Student: The target is a BadM/Rrf2 family transcriptional regulator: MRLTAKTDYALRAVCQLASRPGGATSDRISEAEGIPQRFLEAILRDLRRAGLVTSRRGPDGGHALAVDAETLTVADVIRAIDGPLALVRNLRPEQLDYRGASTALQDVWVALRAGERAILEATTVAMVVRDELPEVVLDRLPERRPPYEIGLDI

The starting binder is this nanobody: QVQLVESGGGSVQAGGSLRLSCAASGSIIETNTMGWYRQAPGKQRELVAAIRRGLPPKYADFVKGRFTISRDNAKNTVYLQMNSLKPEDTAVYYCKATVVSTDGGGGLISYWGQGTQVTVSS

This is the structural model for those sequences.
């Protein structure tokens, strides 16, 4: 999977809104998450269109989540911005027509999509904000090497 | 003000079925999210299933197709059909409703029911 900058910023914006029960202005979101304002305006519009964010006008205007962060998955946000997960040439892997020596590639893509969905569908925005990630994520984190070992490979 | 009344709990043998209901009453006309949580003795409360506005239903991994959440908008009622019940499904099941505040803040307000006991014996 390769996330666009827009999708990464959208996930950051949603996490910021989930951390603020009363909502936040676009300026506050931009500052807190380091999101360029031009991206944020487009992102908030797309999130409203998808029904994930509400906005209000007026001097106390701002944005808030429209979906309970305990139920809103990382996959939901990605689909709202980029569409279906883990496509190959805009098709689900099961829809591809492989033949010849490459026939088994279909199963590789099916397995990869299943793995990506297992992580992204299990991880909610609330889990990210609380830093209480699901076991499917924690079990896949690599062991970190100490910094001195990294520096030896100059 | 919103009140949530759960019903449909009870005792059943392993492999059996139950249907939980959660009726919302009060000044709420439309909820953005309604769902079921459960809490077994000595464990933390966990999400079971939720219906979310504009999104597919969300199920916890342990459900594995055994439960189905549905909603009757005319009655402001959400249902949890629970099939192939296991002893580890024994818990108090709580309904949660979440609405978008209309008071200018735009935030979410959550309401909880008092819970209904589900007991599955082996």
């Amino acid at each position: 999977m390769r996330l666009t900058a827009k999708t990464d910023y959208a996930l950051r914006a949603v996490c910021q809104l989930a951390s603020r029960p009363g909502g936040a202005t676009s300026d506050r979101i931009s500052e807190a998450e380091g999101i360029p304002q031009r991206f944020l305006e487009a992102i908030l519009r797309d999130l409203r269109r998808a029904g994930l964010v509400t906005s209000r006008r007026g001097p106390d205007g701002g944005h808030a989540l429209a979906v309970d962060a305990e139920t809103l998955t990382v996959a939901d946000v990605i689909r709202a911005i980029d569409g279906p997960l883990a496509l190959v040439r805009n098709l689900r892997p099961e829809q591809l027509d492989y033949r010849g020596a490459s026939t088994a590639l279909q199963d590789v893509w099916v397995a990869l999509r299943a793995g990506e969905r297992a992580i992204l569908e299990a991880t909610t925005v609330a889990m990210v904000v609380r830093d209480e990630l699901p076991e499917v994520v924690l079990d896949r984190l690599p062991e970190r090497r100490p910094p001195y070992e990294i520096g030896l490979d100059i | 003000q919103v009140q949530l009344v759960e019903s449909g709990g009870g005792s059943v043998q392993a492999g059996g079925s139950l249907r939980l209901s959660c009726a919302a009453s009060g000044s709420i006309i439309e909820t953005n999210t309604m769902g079921w949580y459960r809490q077994a003795p000595g464990k933390q409360r966990e999400l079971v299933a939720a219906i979310r506005r504009g999104l597919p239903p969300k199920y916890a991994d342990f459900v594995k197709g055994r439960f189905t959440i549905s909603r009757d908008n005319a009655k402001n009622t959400v249902y949890l059909q629970m099939n192939s019940l296991k002893p580890e499904d024994t818990a108090v099941y709580y309904c949660k409703a979440t609405v978008v505040s209309t008071d200018g803040g735009g935030g979410l307000i959550s309401y909880w029911g008092q819970g209904t006991q589900v007991t599955v014996s082996s």

Where do they meet?

Tutor: Every structure and outcome here is a prediction, as none of these binders has been made or tested. Numbering runs sequentially along each chain, without an antibody scheme.

The site centers on the target's stretch from Leu65 to Asp76. In the binder's CDR1, Asn32 hydrogen bonds to the backbone of target Ala66, and Thr33 rests on target Asp68. CDR2 covers target Val67, Thr71 and Asp76. In CDR3, Lys96 forms a salt bridge with target Asp68, while the rest of the loop extends toward target Thr54 and Arg56.

Student: Each trial alters the baseline, the best binder so far. How does the first, Arg52 to Lys, fare?

Tutor: It scores far below the baseline. In CDR2, Arg52 lies against target Val67 and Thr71, hydrogen bonds to the latter's backbone and forms a salt bridge with target Asp76. The lysine variant has no reliable pose. Charge alone seems insufficient, perhaps because arginine's broad guanidinium group can reach several partners at once.

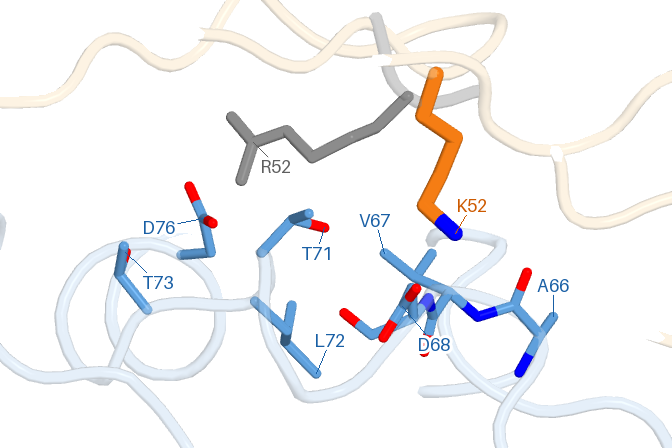
Arg52 to Lys, overlaid on the baseline pose near target Thr71 and Asp76, with the old side chain gray, the new orange and target residues blue. The close-ups each come from a single predicted structure, whose polar contacts are dashed; the text counts only contacts that most of the models share.

Student: What about Lys58 to Asn, Gly104 to Trp, Gly105 to Trp and Gly107 to Ile?

Tutor: Together they score far below the baseline, with no dependable placement. Lys58 in CDR2 normally hydrogen bonds to the backbone of target Glu121, and the backbone of Gly104 to target Arg56. Bulky replacements for three glycines may crowd or stiffen CDR3, but no single change can be blamed.

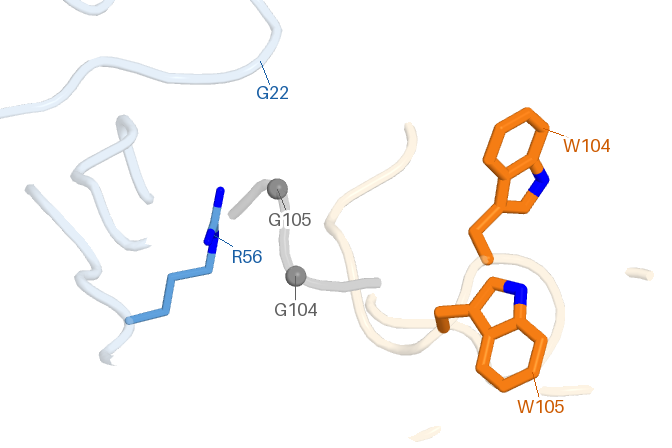
Gly104 to Trp and Gly105 to Trp, overlaid on the baseline pose near target Gly22 and Arg56.

Student: And Leu108 to Phe, in CDR3?

Tutor: That scores below the baseline. The ring keeps leucine's contacts with target Leu65, Ala66 and Val67 and adds Asp68. New hydrogen bonds appear elsewhere, but binder Thr33 leaves target Asp68, and binder Leu47 and Ala50 leave target Thr71. Fitting the ring here seems to cost neighboring packing.

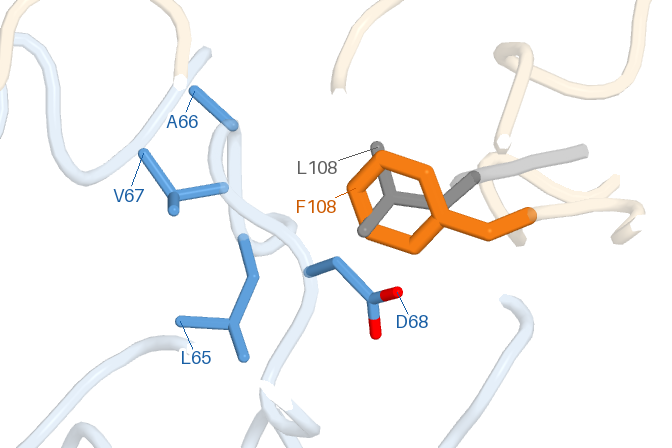
Leu108 to Phe, beside target Leu65 through Asp68.

Student: What does Thr98 to Phe do?

Tutor: It scores far below the baseline. This CDR3 threonine sits against target Asp68 and hydrogen bonds to it. Phenylalanine is larger and lacks the hydroxyl, and in this sequence apparently nothing compensates, though the pose is too uncertain to tell.

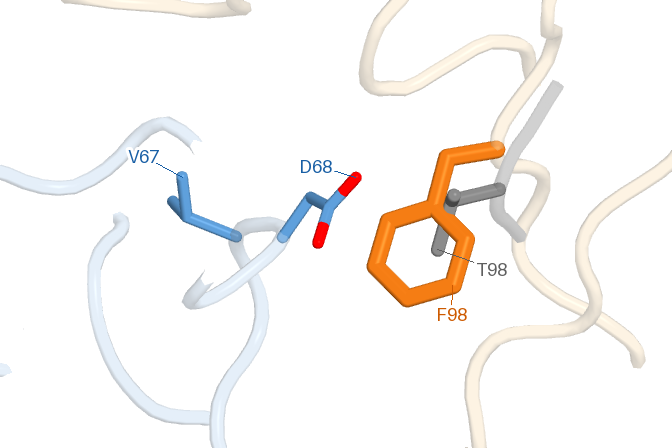
Thr98 to Phe, beside target Val67 and Asp68.

Student: Suppose we take Arg52 to Thr, Leu55 to Ile, Gly106 to Ala and Gly107 to Leu?

Tutor: The combination scores below the baseline, without a trustworthy pose. Leu55 in CDR2 originally nestles against target Leu52, Val67 and Asp76, while both glycines only graze the target. Threonine cannot supply Arg52's salt bridge, which may contribute.

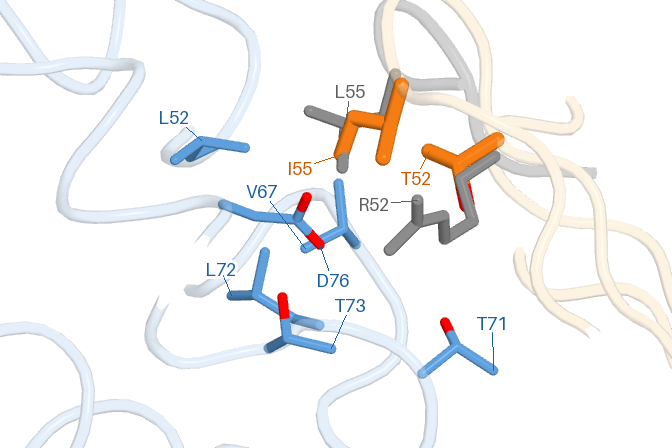
Arg52 to Thr and Leu55 to Ile, near target Leu52, Val67 and Asp76.

Student: How about Arg52 to Leu, Gly105 to Ser, Gly106 to Met and Leu108 to Trp?

Tutor: This variant scores below the baseline, and its pose shifts. Binder Met106 gains packing around target Arg56 and His63, and Trp108 covers target Leu65 through Asp68. However, binder Leu52 meets target Asp76 with no charge to pair, and packing on target Thr71 is lost. The added hydrophobic surface apparently cannot make up for that.

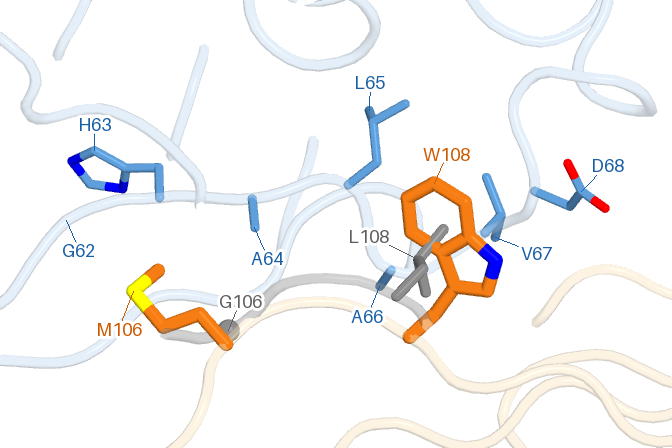
Leu108 to Trp and Gly106 to Met, along target Gly62 through Asp68.

Student: What comes of Asn32 to Ile, Thr33 to Tyr, Arg52 to Ser and Gly105 to Ser?

Tutor: They score far below the baseline, and the binder cannot be placed with confidence. Isoleucine lacks Asn32's amide for bonding to the target backbone, and serine lacks Arg52's reach and charge, so CDR1 and CDR2 may lose their holds together.

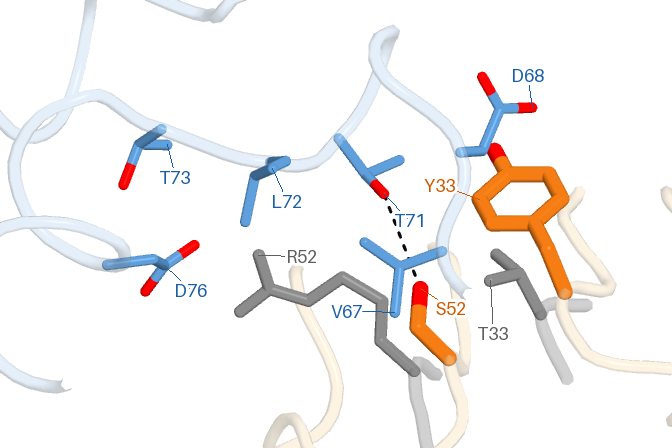
Arg52 to Ser and Thr33 to Tyr, near target Asp68, Thr71 and Asp76.

Student: And Val100 to Gln?

Tutor: This one scores far above the baseline and is carried forward. In CDR3, valine simply rests against target Thr54 and Ala66. Glutamine instead hydrogen bonds to target Thr54 and the backbone of target Leu65. Its longer, polar side chain probably suits these strand residues by satisfying groups that valine can only sit beside.

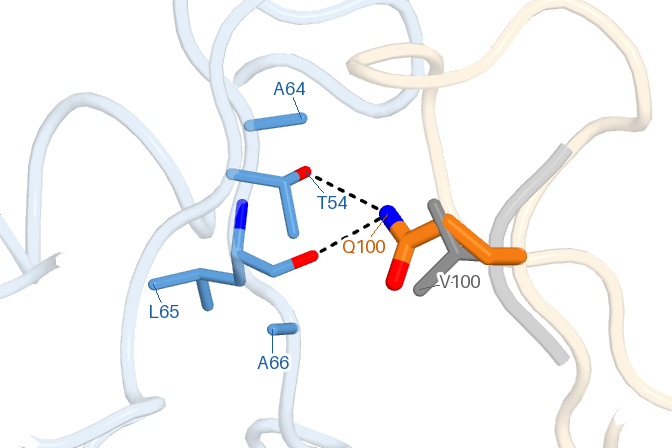
Val100 to Gln, beside target Thr54, Leu65 and Ala66.

Student: With Gln100 in place, what about Ala50 to Gln, Thr98 to Lys, Leu108 to Met and Ser110 to His?

Tutor: That set scores far below the new baseline. Binder Ala50 and Thr98 are small residues lying against target Thr71 and Asp68, respectively. Longer side chains might disturb that fit, but there is no credible pose to confirm it.

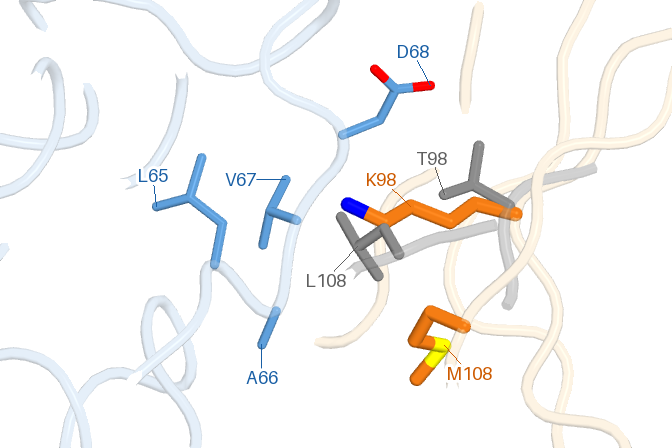
Leu108 to Met and Thr98 to Lys, overlaid on the baseline pose near target Leu65 through Asp68.

Student: Next come Gly105 to Thr, Gly106 to Asp, Leu108 to Phe and Ser110 to Arg. How do they do?

Tutor: These CDR3 changes score far below the baseline and leave the pose unresolved. Both glycines skim the target near Thr54, Arg56 and Ala64, where these side chains may fit poorly, though their effect cannot be separated from the others.

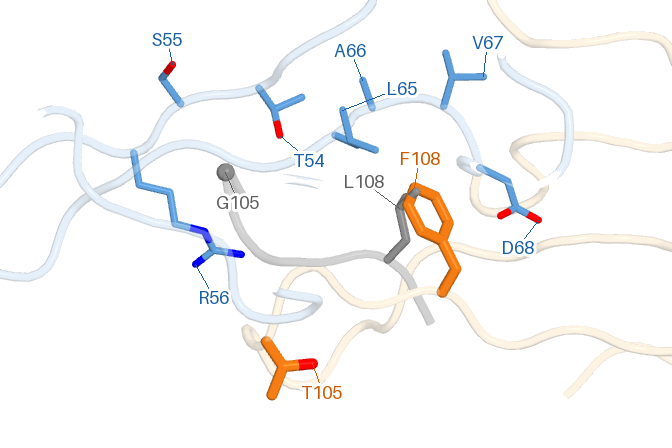
Leu108 to Phe and Gly105 to Thr, near target Thr54, Arg56 and Ala66.

Student: What of Thr33 to Tyr, Leu55 to Ile, Asp103 to Tyr and Leu108 to Pro?

Tutor: The result scores far below the baseline, with no convincing pose. Proline restricts the backbone and probably cannot reproduce Leu108's coverage of target Leu65 through Val67. Tyrosine also adds bulk where Thr33 meets target Asp68. Either could matter.

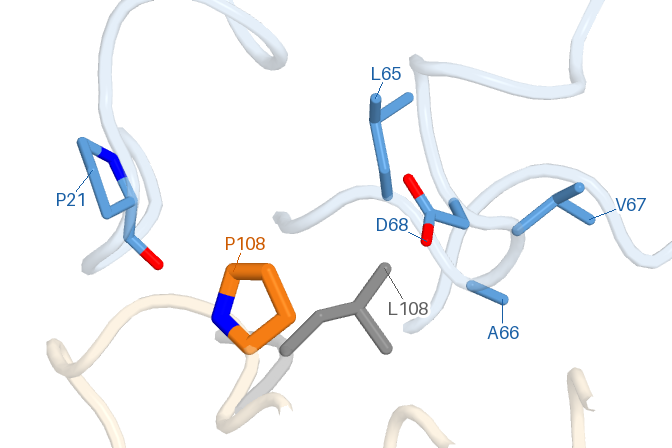
Leu108 to Pro, overlaid on the baseline pose near target Pro21 and Leu65 through Asp68.

Student: And Lys58 to Asn, Asp103 to Trp, Gly106 to Asp and Gly107 to Ser?

Tutor: Again the variant scores far below the baseline. Asparagine may be too short to reach target Thr73 and Glu121 as Lys58 does. The original CDR3 residues only brush the target and the new pose is uncertain, so contacts explain little.

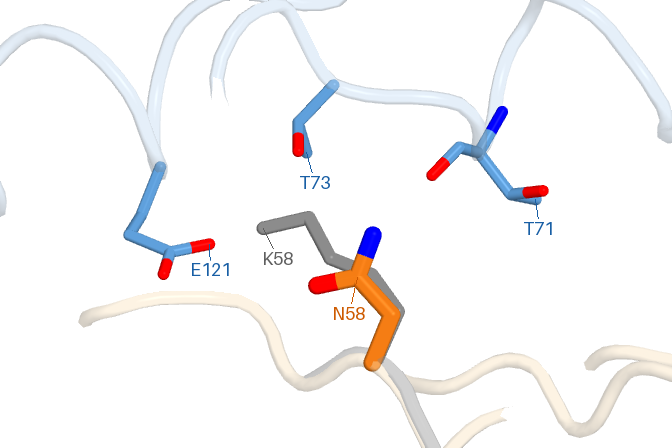
Lys58 to Asn, overlaid on the baseline pose near target Thr71, Thr73 and Glu121.

Student: How do Asn32 to Arg, Arg53 to Asn, Gly104 to Val and Leu108 to Met compare?

Tutor: They score below the baseline. Met108 preserves leucine's contacts, Val104 reaches target Asp60, and binder Thr33 and Thr102 gain hydrogen bonds. Arg32, however, loses asparagine's bond to the backbone of target Ala66. That loss may outweigh the gains, although this trial does not isolate it.

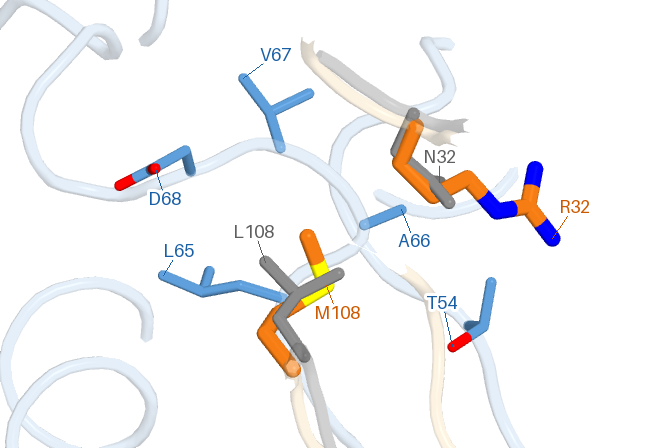
Leu108 to Met and Asn32 to Arg, near target Thr54 and Leu65 through Asp68.

Student: What happens with Thr98 to Ser, Gly106 to Asn, Gly107 to Leu and Ser110 to Asp?

Tutor: The design scores far below the baseline. Ser98 keeps the hydrogen bond to target Asp68 but loses the packing, and Asp110 brings a negative charge close to that same acid. Asn106 gains a bond to the backbone of target Gly62, while Gln100 loses its bond to target Leu65. Repulsion and looser packing are plausible causes.

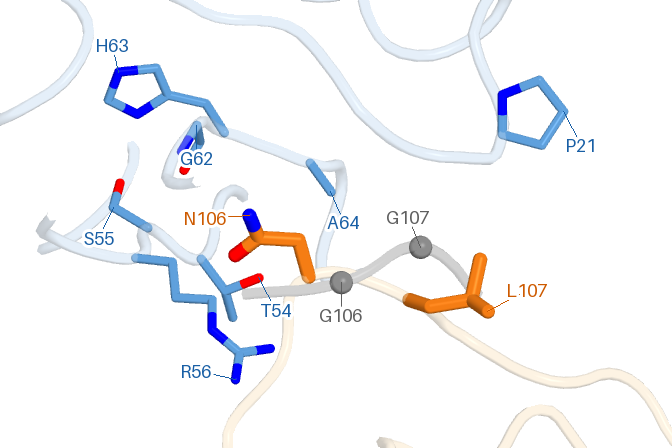
Gly106 to Asn and Gly107 to Leu, near target Pro21, Gly62 and Ala64.

Student: And Leu55 to Trp, Asp103 to Gln, Gly106 to Arg and Gly107 to Asp?

Tutor: Those score far below the baseline, yielding no reliable arrangement. Tryptophan may be too large for Leu55's place against target Leu52 and Val67, or charged replacements for the glycines may reshape CDR3.

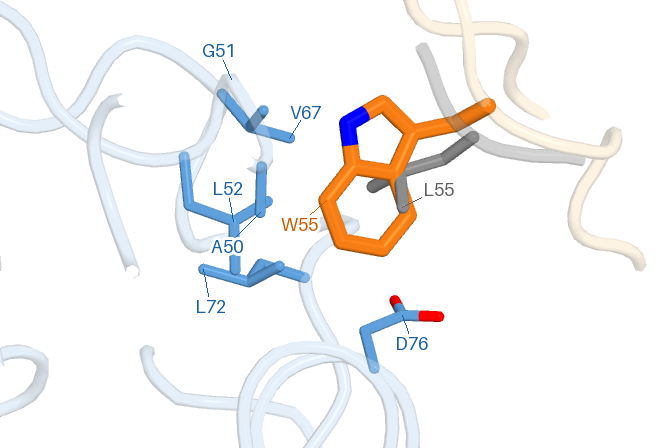
Leu55 to Trp, overlaid on the baseline pose near target Leu52, Val67 and Asp76.

Student: What about Lys58 to Ile, Thr98 to Phe, Gly107 to Gln and Leu108 to Phe?

Tutor: This combination scores above the baseline, and all four changes are carried forward. Phe98 trades the hydrogen bond to target Asp68 for packing across target Ala66, Val67 and Asp68. Phe108 settles on target Thr54 and Ala66, and Gln107 hydrogen bonds to the backbone of target Gly22. In CDR1, Asn32 gains packing and Thr33 bonds to the backbone of target Asp68.

There are costs. Ile58 lacks lysine's bond to target Glu121, Leu55 leaves target Leu52 and Val67, and Gln100 loses its bond to target Leu65. Each phenylalanine alone scores below the starting design, so their value seems to depend on their neighbors. The rings may share the surface well, but no single change earns the credit.

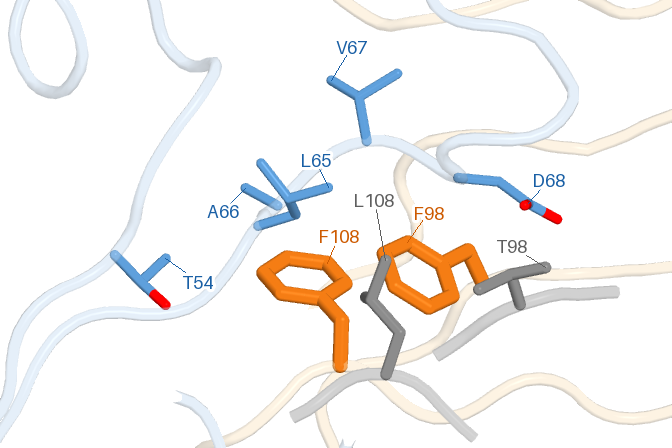
Leu108 to Phe and Thr98 to Phe, against target Thr54 and Leu65 through Asp68.

Student: From there, what does Asp103 to Ser do?

Tutor: It scores about level with the baseline, so Asp103 stays. Neither side chain makes lasting contact with the target from this CDR3 position, which probably explains why removing the charge matters so little.

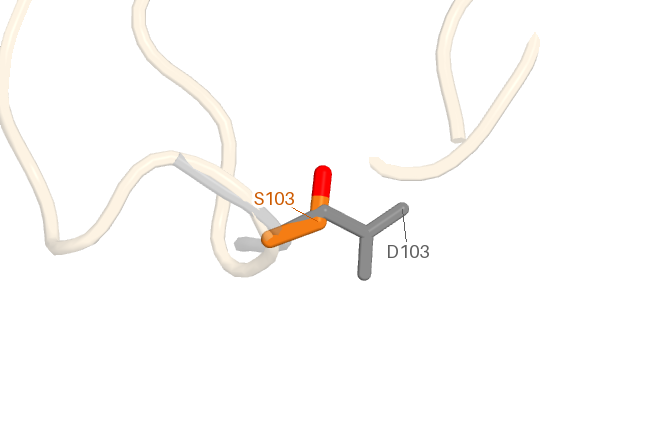
Asp103 to Ser, with no target residue close enough to draw.

Student: Which design is best overall?

Tutor: The one combining Lys58 to Ile, Thr98 to Phe, Val100 to Gln, Gly107 to Gln and Leu108 to Phe. It scores far above the start, with moderate confidence in its predicted interface.

Its sequence is: QVQLVESGGGSVQAGGSLRLSCAASGSIIETNTMGWYRQAPGKQRELVAAIRRGLPPIYADFVKGRFTISRDNAKNTVYLQMNSLKPEDTAVYYCKAFVQSTDGGGQFISYWGQGTQVTVSS

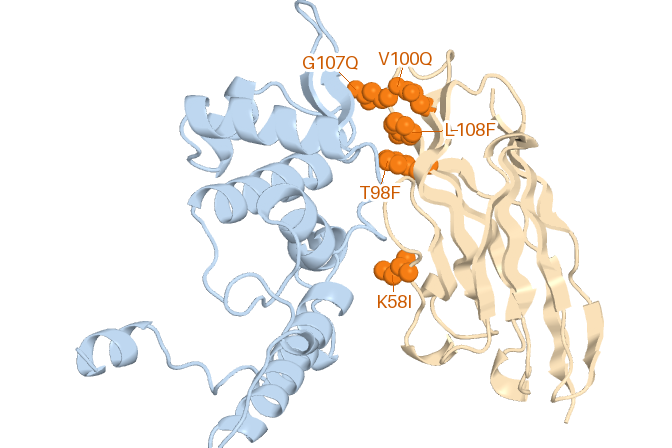
The final complex, with the target pale blue, the binder pale orange and side chains that differ from the start as orange spheres.

Student: So what does this target want from a binder?

Tutor: The predictions favor positive partners for its acids: binder Arg52 for target Asp76, and binder Lys96 for target Asp68 and Glu70, the latter also hydrogen bonded by framework Tyr37. They favor polar side chains that reach the target backbone, as binder Asn32, Thr33 and Gln107 do. Glutamine at binder position 100 gives the clearest single gain, although it is not among the final model's main contacts.

Hydrophobic packing completes the interface, with binder Ala50 on target Thr71, Leu55 against target Asp76, and Phe98 and Phe108 around target Ala66. Those rings are favored only alongside their companion changes.

The predictions argue against replacing Arg52, even with lysine. More tentatively, since the changes come in groups, they discourage placing an acid beside target Asp68, giving up Asn32's hydrogen bond, or replacing the binder's glycines at 104 to 106.